The target was a BRCT domain-containing protein from Lactobacillales.

Target sequence: MKNEYVVFTGTLLSMTRQQAKALVYSLGGICQSTVTQKTTLLVSGISTIDLLTNDSCSEKRKEVENLIAKGYLISIINEKEFLNLANLKLNKLVNNSY

Starting nanobody, numbered sequentially rather than by an antibody scheme: DVQLVESGGGLVQPGGSLRLSCAASGFTFSTYIMGWFRQAPGKEREFIGAISDGDGLRYYAISERGRFTISRDNSKNTLYLQMNSLRPEDTAVYYCAALRDTGQRRFAAEEVDYWGQGTLVTVSS

Predicted complex (target, then binder):
């Protein structure tokens, strides 16, 4: 994940937030606690709120959408897509070891 | 000689699907961010989405368009746009665009290095 600036929002089912951050750092990425103009990736986990459609997850998403409207390249992905991305990066490391 | 050649446009009924292709030559495809824009009659050119090399990440405009998927095949120097559930509002000329990846995080029309000539997509019943 070289040159990736990653923001997490919502809950991941497969791992803790700390584990997810460690995975990003191990793959060469940087984790951010807030959305900035440097942000390249928003990983959106599951919201557990059944009666509300907007929470702190919505705020990070709205900030990302505002930056995208200004022409910034930011990807919004779910947990499955995040895991697939990490798997792709790990496979590249494996192939380079041979 | 840089060339971007779009294909796959045409007439399609509402609800239909089209896959656009953009064949690139004359530059190192893997060092460019590739993207799609469209221009409807009487409107300004509109960003649809982009894809950078090798990271597998896709970038889309804010539109509620879970209907479009951008992809690239570096072995064929080709950019794709899969368009599903097409509506009359999607009628436009679709343009391939290339921007050298210098670490800049904006893909705006005025910054594009190379444009294709466009392919017309018409969605009409």
């Amino acid at each position: 994940m070289k040159n990736e600036y990653v923001v997490f929002t919502g809950t991941l089912l497969s791992m803790t937030r700390q584990q997810a951050k460690a995975l990003v750092y191990s793959l060469g990425g940087i984790c951010q606690s807030t959305v900035t103009q440097k942000t390249t990736l928003l990983v959106s986990g599951i919201s557990t709120i059944d009666l509300l459609t907007n929470d702190s997850c919505s705020e990070k998403r709205k900030e990302v959408e505002n930056l995208i409207a200004k022409g910034y390249l930011i990807s919004i992905i779910n947990e499955k897509e995040f895991l697939n991305l990490a798997n792709l990066k790990l496979n590249k490391l494996v192939n380079n070891s041979y | 000689d840089v060339q971007l050649v779009e294909s796959g446009g045409g007439l399609v009924q509402p609800g239909g699907s089209l896959r656009l292709s953009c064949a690139a030559s004359g530059f190192t495809f893997s060092t460019y961010i590739m993207g799609w824009f469209r221009q409807a009659p009487g409107k300004e050119r509109e960003f649809i989405g982009a894809i950078s090399d090798g990271d597998g990440l896709r970038y889309y405009a804010i539109s509620e368009r879970g209907r479009f998927t951008i992809s690239r095949d570096n072995s064929k120097n080709t950019l794709y746009l899969q368009m599903n559930s097409l509506r009359p509002e999607d009628t436009a000329v679709y343009y391939c665009a290339a921007l050298r990846d210098t670490g800049q995080r904006r893909f705006a029309a005025e910054e594009v290095d190379y444009w294709g000539q466009g392919t017309l997509v018409t969605v009409s019943s």

All structures and effects on binding described here were predicted by computation, not measured.

## Step 1: Positions 105 and 106

In the binder's CDR3, Arg105 was mutated to Ser and Arg106 to His. Arg105 had contacted target Thr40 and Leu73, and Arg106 the target stretch from Lys70 to Tyr72. According to the structural model, the pair decreased binding. The main-chain pairing with Leu73 survived, but the arginines' hydrogen bonds to the Leu73 and Lys70 backbone disappeared, probably because shorter side chains could not reach.

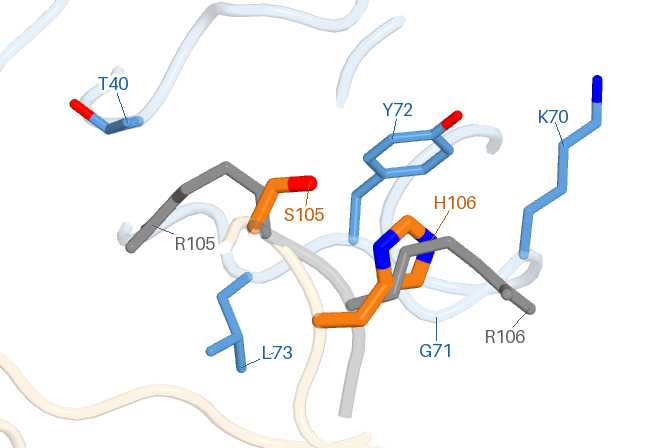
Arg105 to Ser and Arg106 to His, with old side chains gray, new ones orange, and target Thr40 and Lys70 through Leu73 blue. Throughout, dashed lines are the polar contacts of just the one model drawn; the discussion ignores those that don't recur across predictions.

## Step 2: Positions 59 and 107

Binder Tyr59, lying across target Leu73, Ile74 and Ser75, became Asn, while Phe107, which met target Gly71 and Leu73, became Trp. In the model, the nanobody appeared far worse at binding. It could not be placed reliably, so neither lost aromatic surface nor added bulk could be singled out.

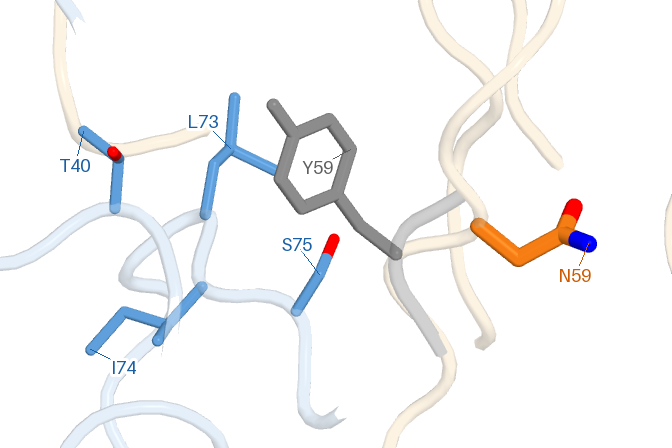
Tyr59 to Asn, with target Thr40, Leu73, Ile74 and Ser75.

## Step 3: Position 105

Binder Arg105, which rested against target Thr40 and Leu73, was mutated alone to Ile. The predicted association was weaker than in the running best. Ile105 kept the main-chain pairing and touched target Tyr72, while binder Asp55 reached target Leu85 and Lys89. These gains apparently did not replace arginine's packing and side-chain hydrogen bonding.

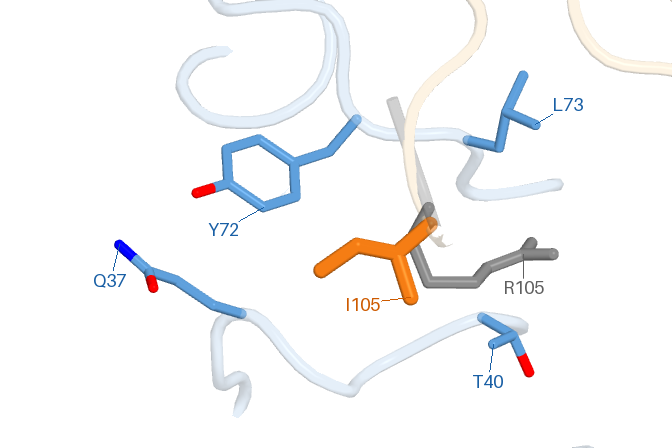
Arg105 to Ile, with target Thr40, Tyr72 and Leu73.

## Step 4: Position 57

In CDR2, Leu57 to Glu replaced a side chain nestled against target Leu41, Ser75 and Leu85. Predicted affinity declined from the running best. Glu57 lost that packing and sat near the like charge of target Glu4. Giving up a hydrophobic contact probably outweighed the new salt bridges from binder Asp55 to target Lys89 and Lys92.

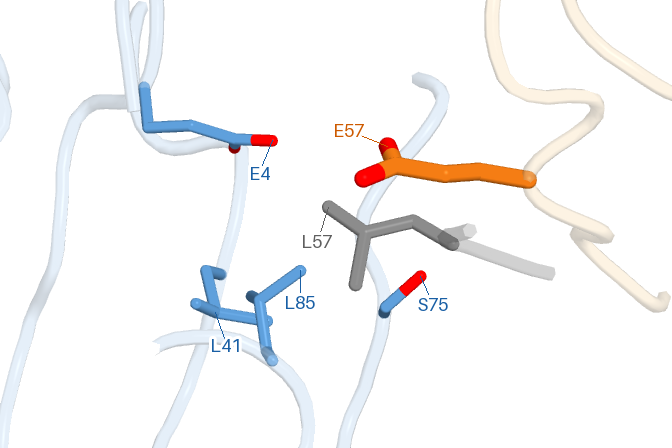
Leu57 to Glu, with target Glu4, Leu41, Ser75 and Leu85.

## Step 5: Positions 54 and 55

Binder Gly54, whose backbone hydrogen-bonded to target Lys92, became Asp, and Asp55, close to target Glu4, became Gly. The binder's modelled hold tightened, and this variant became the running best. Asp54 formed salt bridges with target Lys89 and Lys92, while Gly55 made no lasting contact. Moving the negative charge away from an acid and toward the lysines plausibly helped, although the mutations were not tested separately.

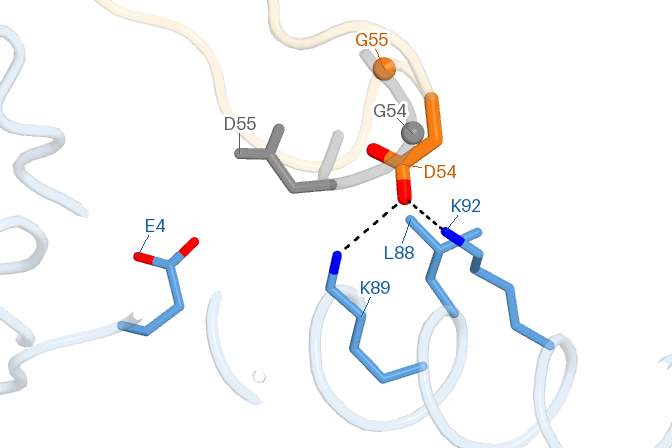
Gly54 to Asp and Asp55 to Gly, with target Glu4, Lys89 and Lys92.

## Step 6: Position 54

Binder Asp54, now paired with target Lys89 and Lys92, was mutated to Tyr. The computed complex seemed more loosely bound. Tyr54 hydrogen-bonded to target Glu4 instead, apparently a poor exchange for the salt bridges.

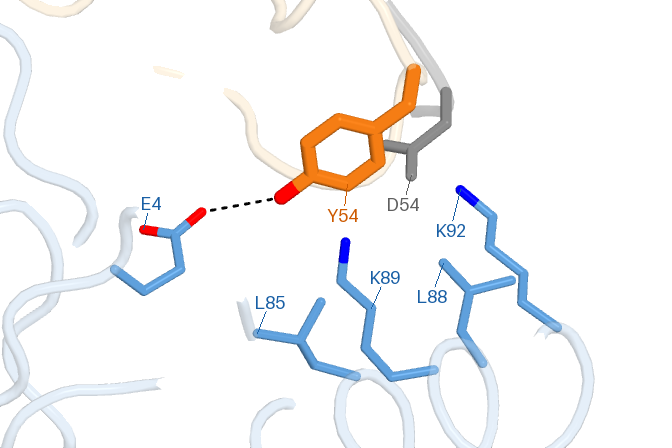
Asp54 to Tyr, with target Glu4, Lys89 and Lys92.

## Step 7: Positions 58 and 105

Binder Arg58, whose backbone bonded to target Ser75, became Thr, and Arg105, which engaged target Thr39, Thr40 and Leu73, became Leu. The model indicated a large decrease in binding. No dependable arrangement of the complex emerged, leaving the cause unresolved, though step 3 suggested that losing Arg105 contributed.

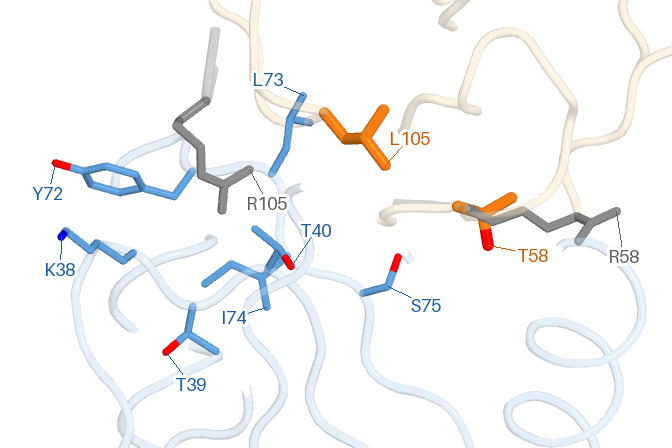
Arg58 to Thr and Arg105 to Leu, overlaid on the earlier design's pose, with target Thr39, Thr40, Leu73 and Ser75.

## Step 8: Positions 54 and 58

Asp54 to Asn and Arg58 to Lys altered the binder residues that met the target lysines and Ser75, respectively. In the model, they appeared to leave a poorer binder. Lys58 kept the backbone bond, but Asn54 only grazed target Lys92. Because asparagine resembles aspartate in size, lost charge was a likely cause, though Lys58 could have contributed.

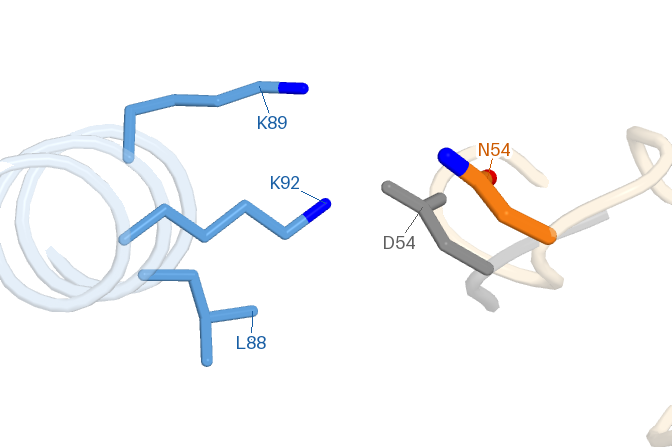
Asp54 to Asn, with target Leu88, Lys89 and Lys92.

## Step 9: Positions 56 and 59

Binder Gly56, in faint contact with target Leu85 and Leu88, became Tyr, and Tyr59, covering target Leu73 through Ser75, became Val. Predicted binding was much weaker than in the running best. Tyr56 leaned on Leu88, while Val59 touched target Ile68, Leu73 and Ile74 but not Ser75. Binder Leu57 and Ile62 parted from Leu85 and Ile68, respectively, suggesting that the pair disturbed the surrounding hydrophobic fit.

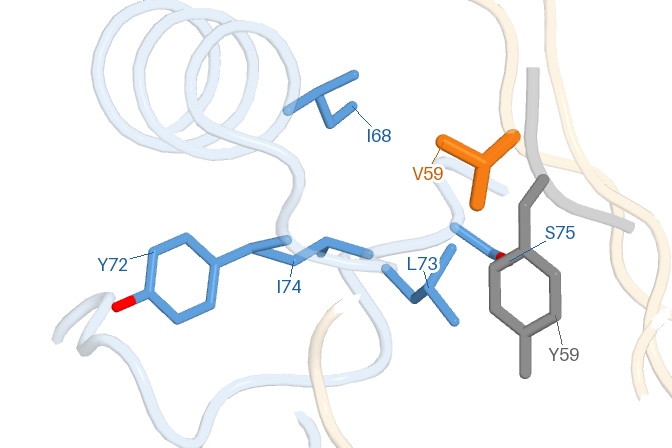
Tyr59 to Val, with target Ile68, Leu73, Ile74 and Ser75.

## Step 10: Positions 54 and 106

Binder Asp54, bridging the target lysines, was mutated to Trp, and Arg106, against target Gly71, to Leu. Computed affinity fell below that of the running best. Trp54 lay against target Leu85, Leu88 and Lys89, and Leu106 against Gly71 and Tyr72. The added nonpolar contact seemingly failed to compensate for the lost charge pairing.

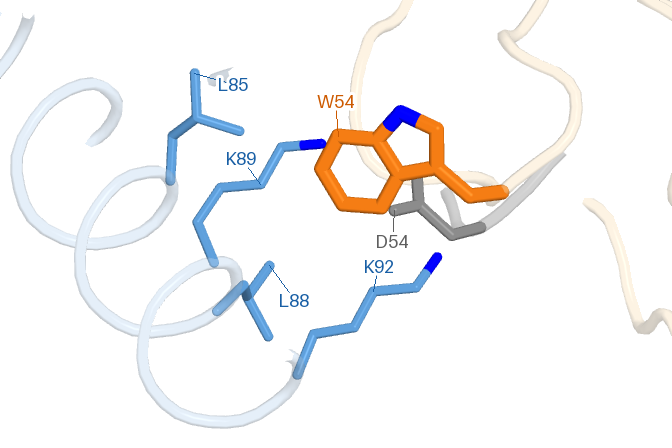
Asp54 to Trp, with target Leu85, Leu88, Lys89 and Lys92.

## Step 11: Position 57

Binder Leu57, in contact with target Leu85, became Gln. The predicted hold on the target loosened sharply. Gln57 hydrogen-bonded to target Glu4 and left Leu85. Since glutamine is neutral, this pointed to lost hydrophobic packing as a cost even without charge repulsion.

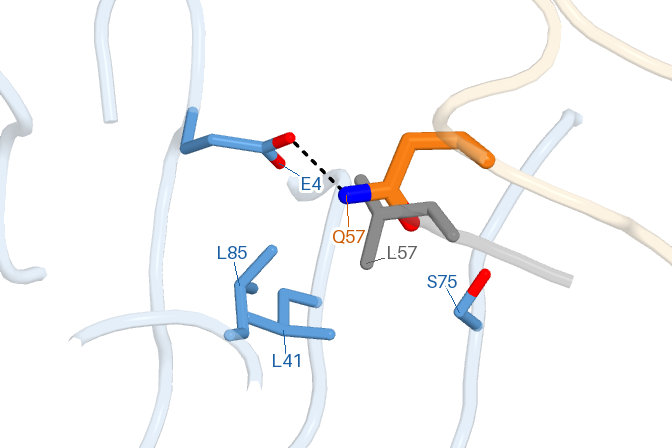
Leu57 to Gln, with target Glu4, Leu41, Ser75 and Leu85.

## Step 12: Position 57

The same binder leucine, beside target Leu85, was mutated to Asn. The modelled complex seemed far more loosely bound. Asn57 merely brushed target Glu4, suggesting that roughly matching leucine's size was insufficient without its nonpolar character.

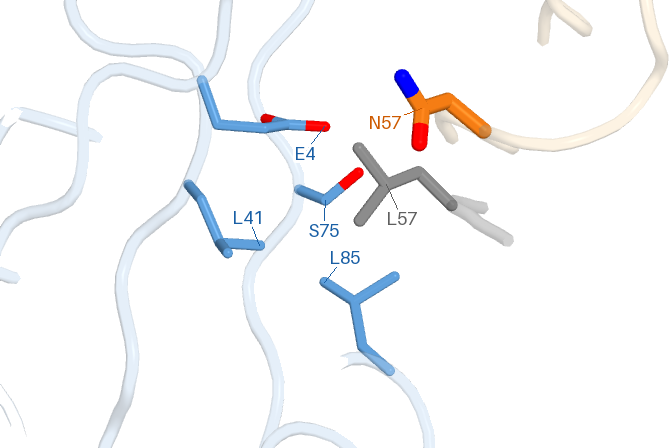
Leu57 to Asn, with target Glu4, Leu41, Ser75 and Leu85.

## Step 13: Positions 54 and 58

Binder Asp54, the partner of target Lys89 and Lys92, became Ile, and Arg58, bonded to target Ser75, became Lys. According to the model, binding decreased greatly. Lys58 retained the backbone bond, whereas Ile54 simply rested on Lys89. As step 8 shared Lys58, the steeper decline suggested that a branched hydrocarbon suited this charged site less than an amide did.

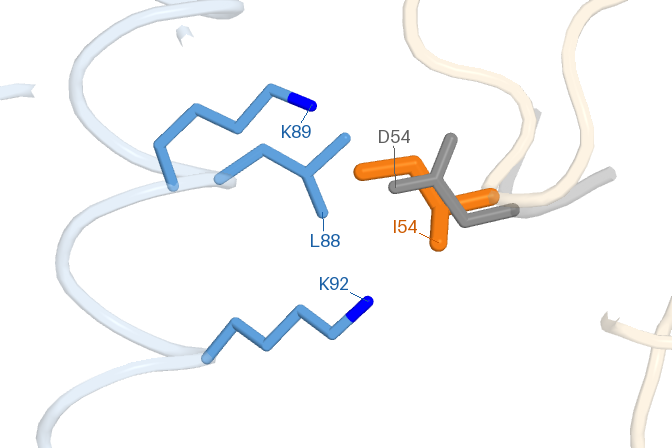
Asp54 to Ile, with target Leu88, Lys89 and Lys92.

## Step 14: Positions 57 and 105

Binder Leu57, against target Leu85, became Lys, and Arg105, at target Thr39, Thr40 and Leu73, became Thr. The modelled nanobody appeared much less able to bind. Lys57 traded Leu85 for a salt bridge with target Glu4, and Thr105 kept only the main-chain pairing. The new charge pair apparently could not offset the combined losses.

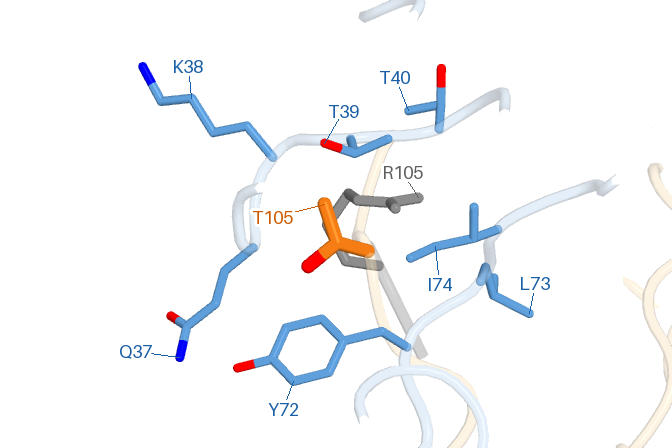
Arg105 to Thr, with target Thr39, Thr40, Tyr72 and Leu73.

## Step 15: Position 56

Binder Gly56, which scarcely reached target Leu85 and Leu88, was mutated to Asp. The predicted association was stronger than in the running best, and the mutation was carried forward. Asp56 settled against target Leu88 and Lys89 and formed salt bridges with Lys89 and Lys92. This basic face of the helix seemed able to accommodate another carboxylate alongside binder Asp54.

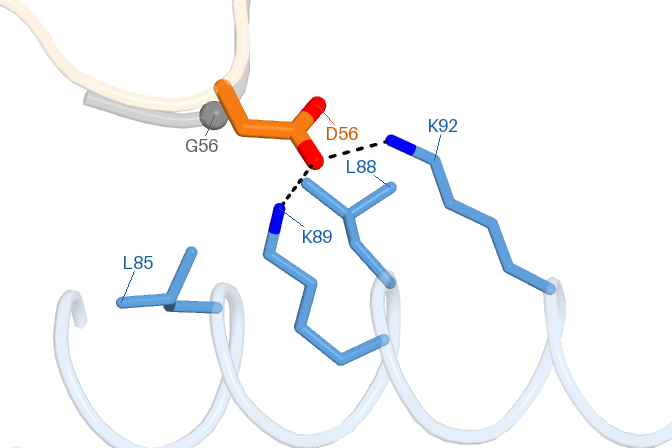
Gly56 to Asp, with target Leu85, Leu88, Lys89 and Lys92.

## Step 16: Positions 59 and 105

Binder Tyr59, spanning target Leu73 through Ser75, became Asp, and Arg105, against target Thr40, Tyr72 and Leu73, became Leu. Predicted affinity declined steeply. The binding geometry was too uncertain to interpret, but removing both large side chains around Leu73 plausibly undermined the interface.

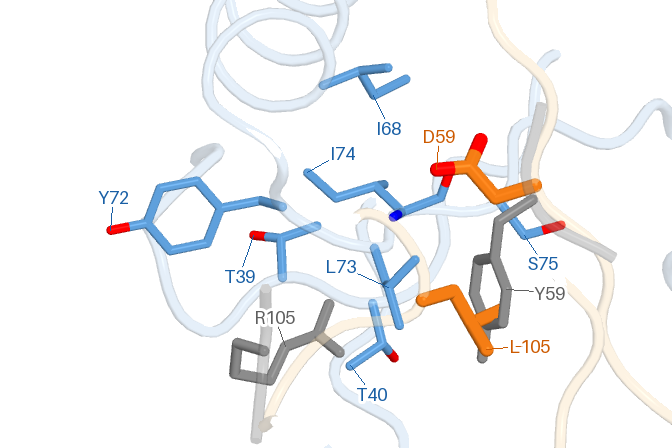
Tyr59 to Asp and Arg105 to Leu, overlaid on the earlier design's pose, with target Thr40 and Tyr72 through Ser75.

## Step 17: Position 54

Binder Asp54, now sharing target Lys89 and Lys92 with binder Asp56, was mutated to Tyr. The computed hold loosened. Tyr54 only skimmed Lys92, and Asp56 lost its packing against Lys89, suggesting that the neighbouring aspartate had not made Asp54 redundant.

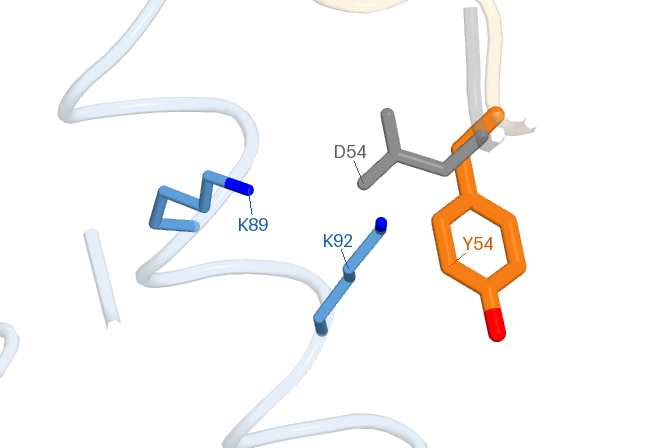
Asp54 to Tyr, with target Lys89 and Lys92.

## Step 18: Positions 101 and 108

Asp101 to Ser and Ala108 to Pro changed CDR3 residues that had no persistent contact with the target. The modelled complex seemed more tightly bound, and both mutations were kept. Neither new residue engaged the target steadily, while binder Ile33 left target Leu73 and binder Phe107 lost its backbone bond to target Gly71. The contacts therefore did not explain the gain, although altered loop stiffness or charge might have contributed.

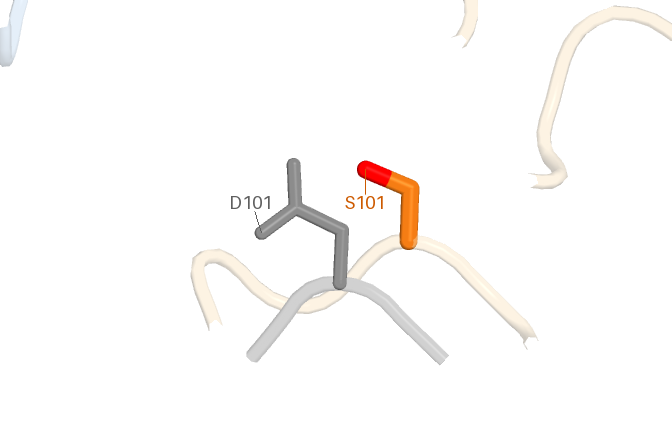
Asp101 to Ser, with no target residue near enough to be drawn.

## Step 19: Positions 59 and 105

Binder Tyr59, over target Leu73 through Ser75, became Trp, and Arg105, contacting target Thr39, Thr40, Tyr72 and Leu73, became His. According to the model, the pair reduced binding. Trp59 preserved the packing and hydrogen-bonded to Ser75. His105 reached target Gln37 and Lys38 but lacked arginine's side-chain bonds to the Thr39 and Leu73 backbone. That loss may have mattered, although Trp59 was never tested alone.

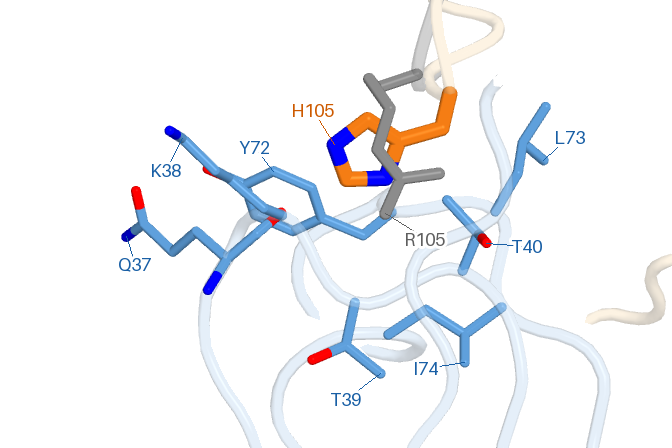
Arg105 to His, with target Gln37 through Thr40, Tyr72 and Leu73.

## The resulting design

The best design came from step 18 and was predicted to bind far better than the starting nanobody. It carried Gly54 to Asp, Asp55 to Gly, Gly56 to Asp, Asp101 to Ser and Ala108 to Pro.

Final sequence: DVQLVESGGGLVQPGGSLRLSCAASGFTFSTYIMGWFRQAPGKEREFIGAISDDGDLRYYAISERGRFTISRDNSKNTLYLQMNSLRPEDTAVYYCAALRSTGQRRFPAEEVDYWGQGTLVTVSS

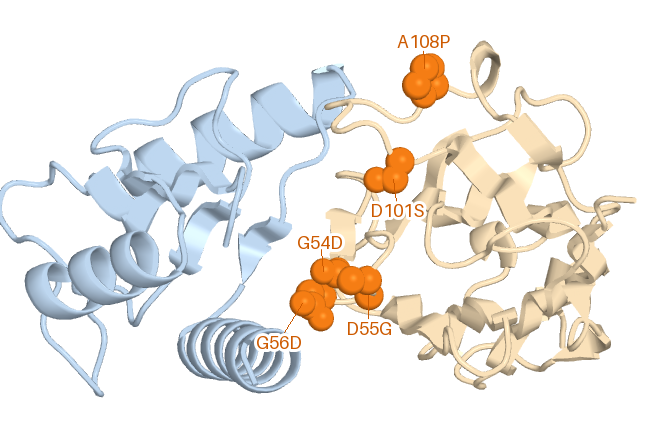
The final complex, with the target pale blue, the binder pale orange and side chains differing from the start as orange spheres.

The predictions favored a binder with aspartates at positions 54 and 56, facing target Lys89 and Lys92, and a hydrophobic leucine at 57 against target Leu85. Along the target segment from Lys70 to Ser75, they favored an aromatic tyrosine at binder position 59 and a long, hydrogen-bonding arginine at 105, with backbone bonds from positions 58 and 105. Binder Phe47 and Phe107 on target Leu73, Ile62 on target Glu65 and Ile68, and Arg106 on target Lys70 and Gly71 completed the interface, though their individual contributions were not isolated. Gly55, Ser101 and Pro108 in the binder were likewise supported only through paired mutations.

The changes to avoid, according to the predictions, were uncharged residues at 54, polar or charged residues at 57, and replacement of Arg105. Smaller side chains at 59 also accompanied large predicted losses, always alongside another mutation. Extra contacts alone were a poor guide: the model preferred acids beside the target's lysines, nonpolar surface against its leucines and hydrogen-bond donors within reach of its exposed backbone.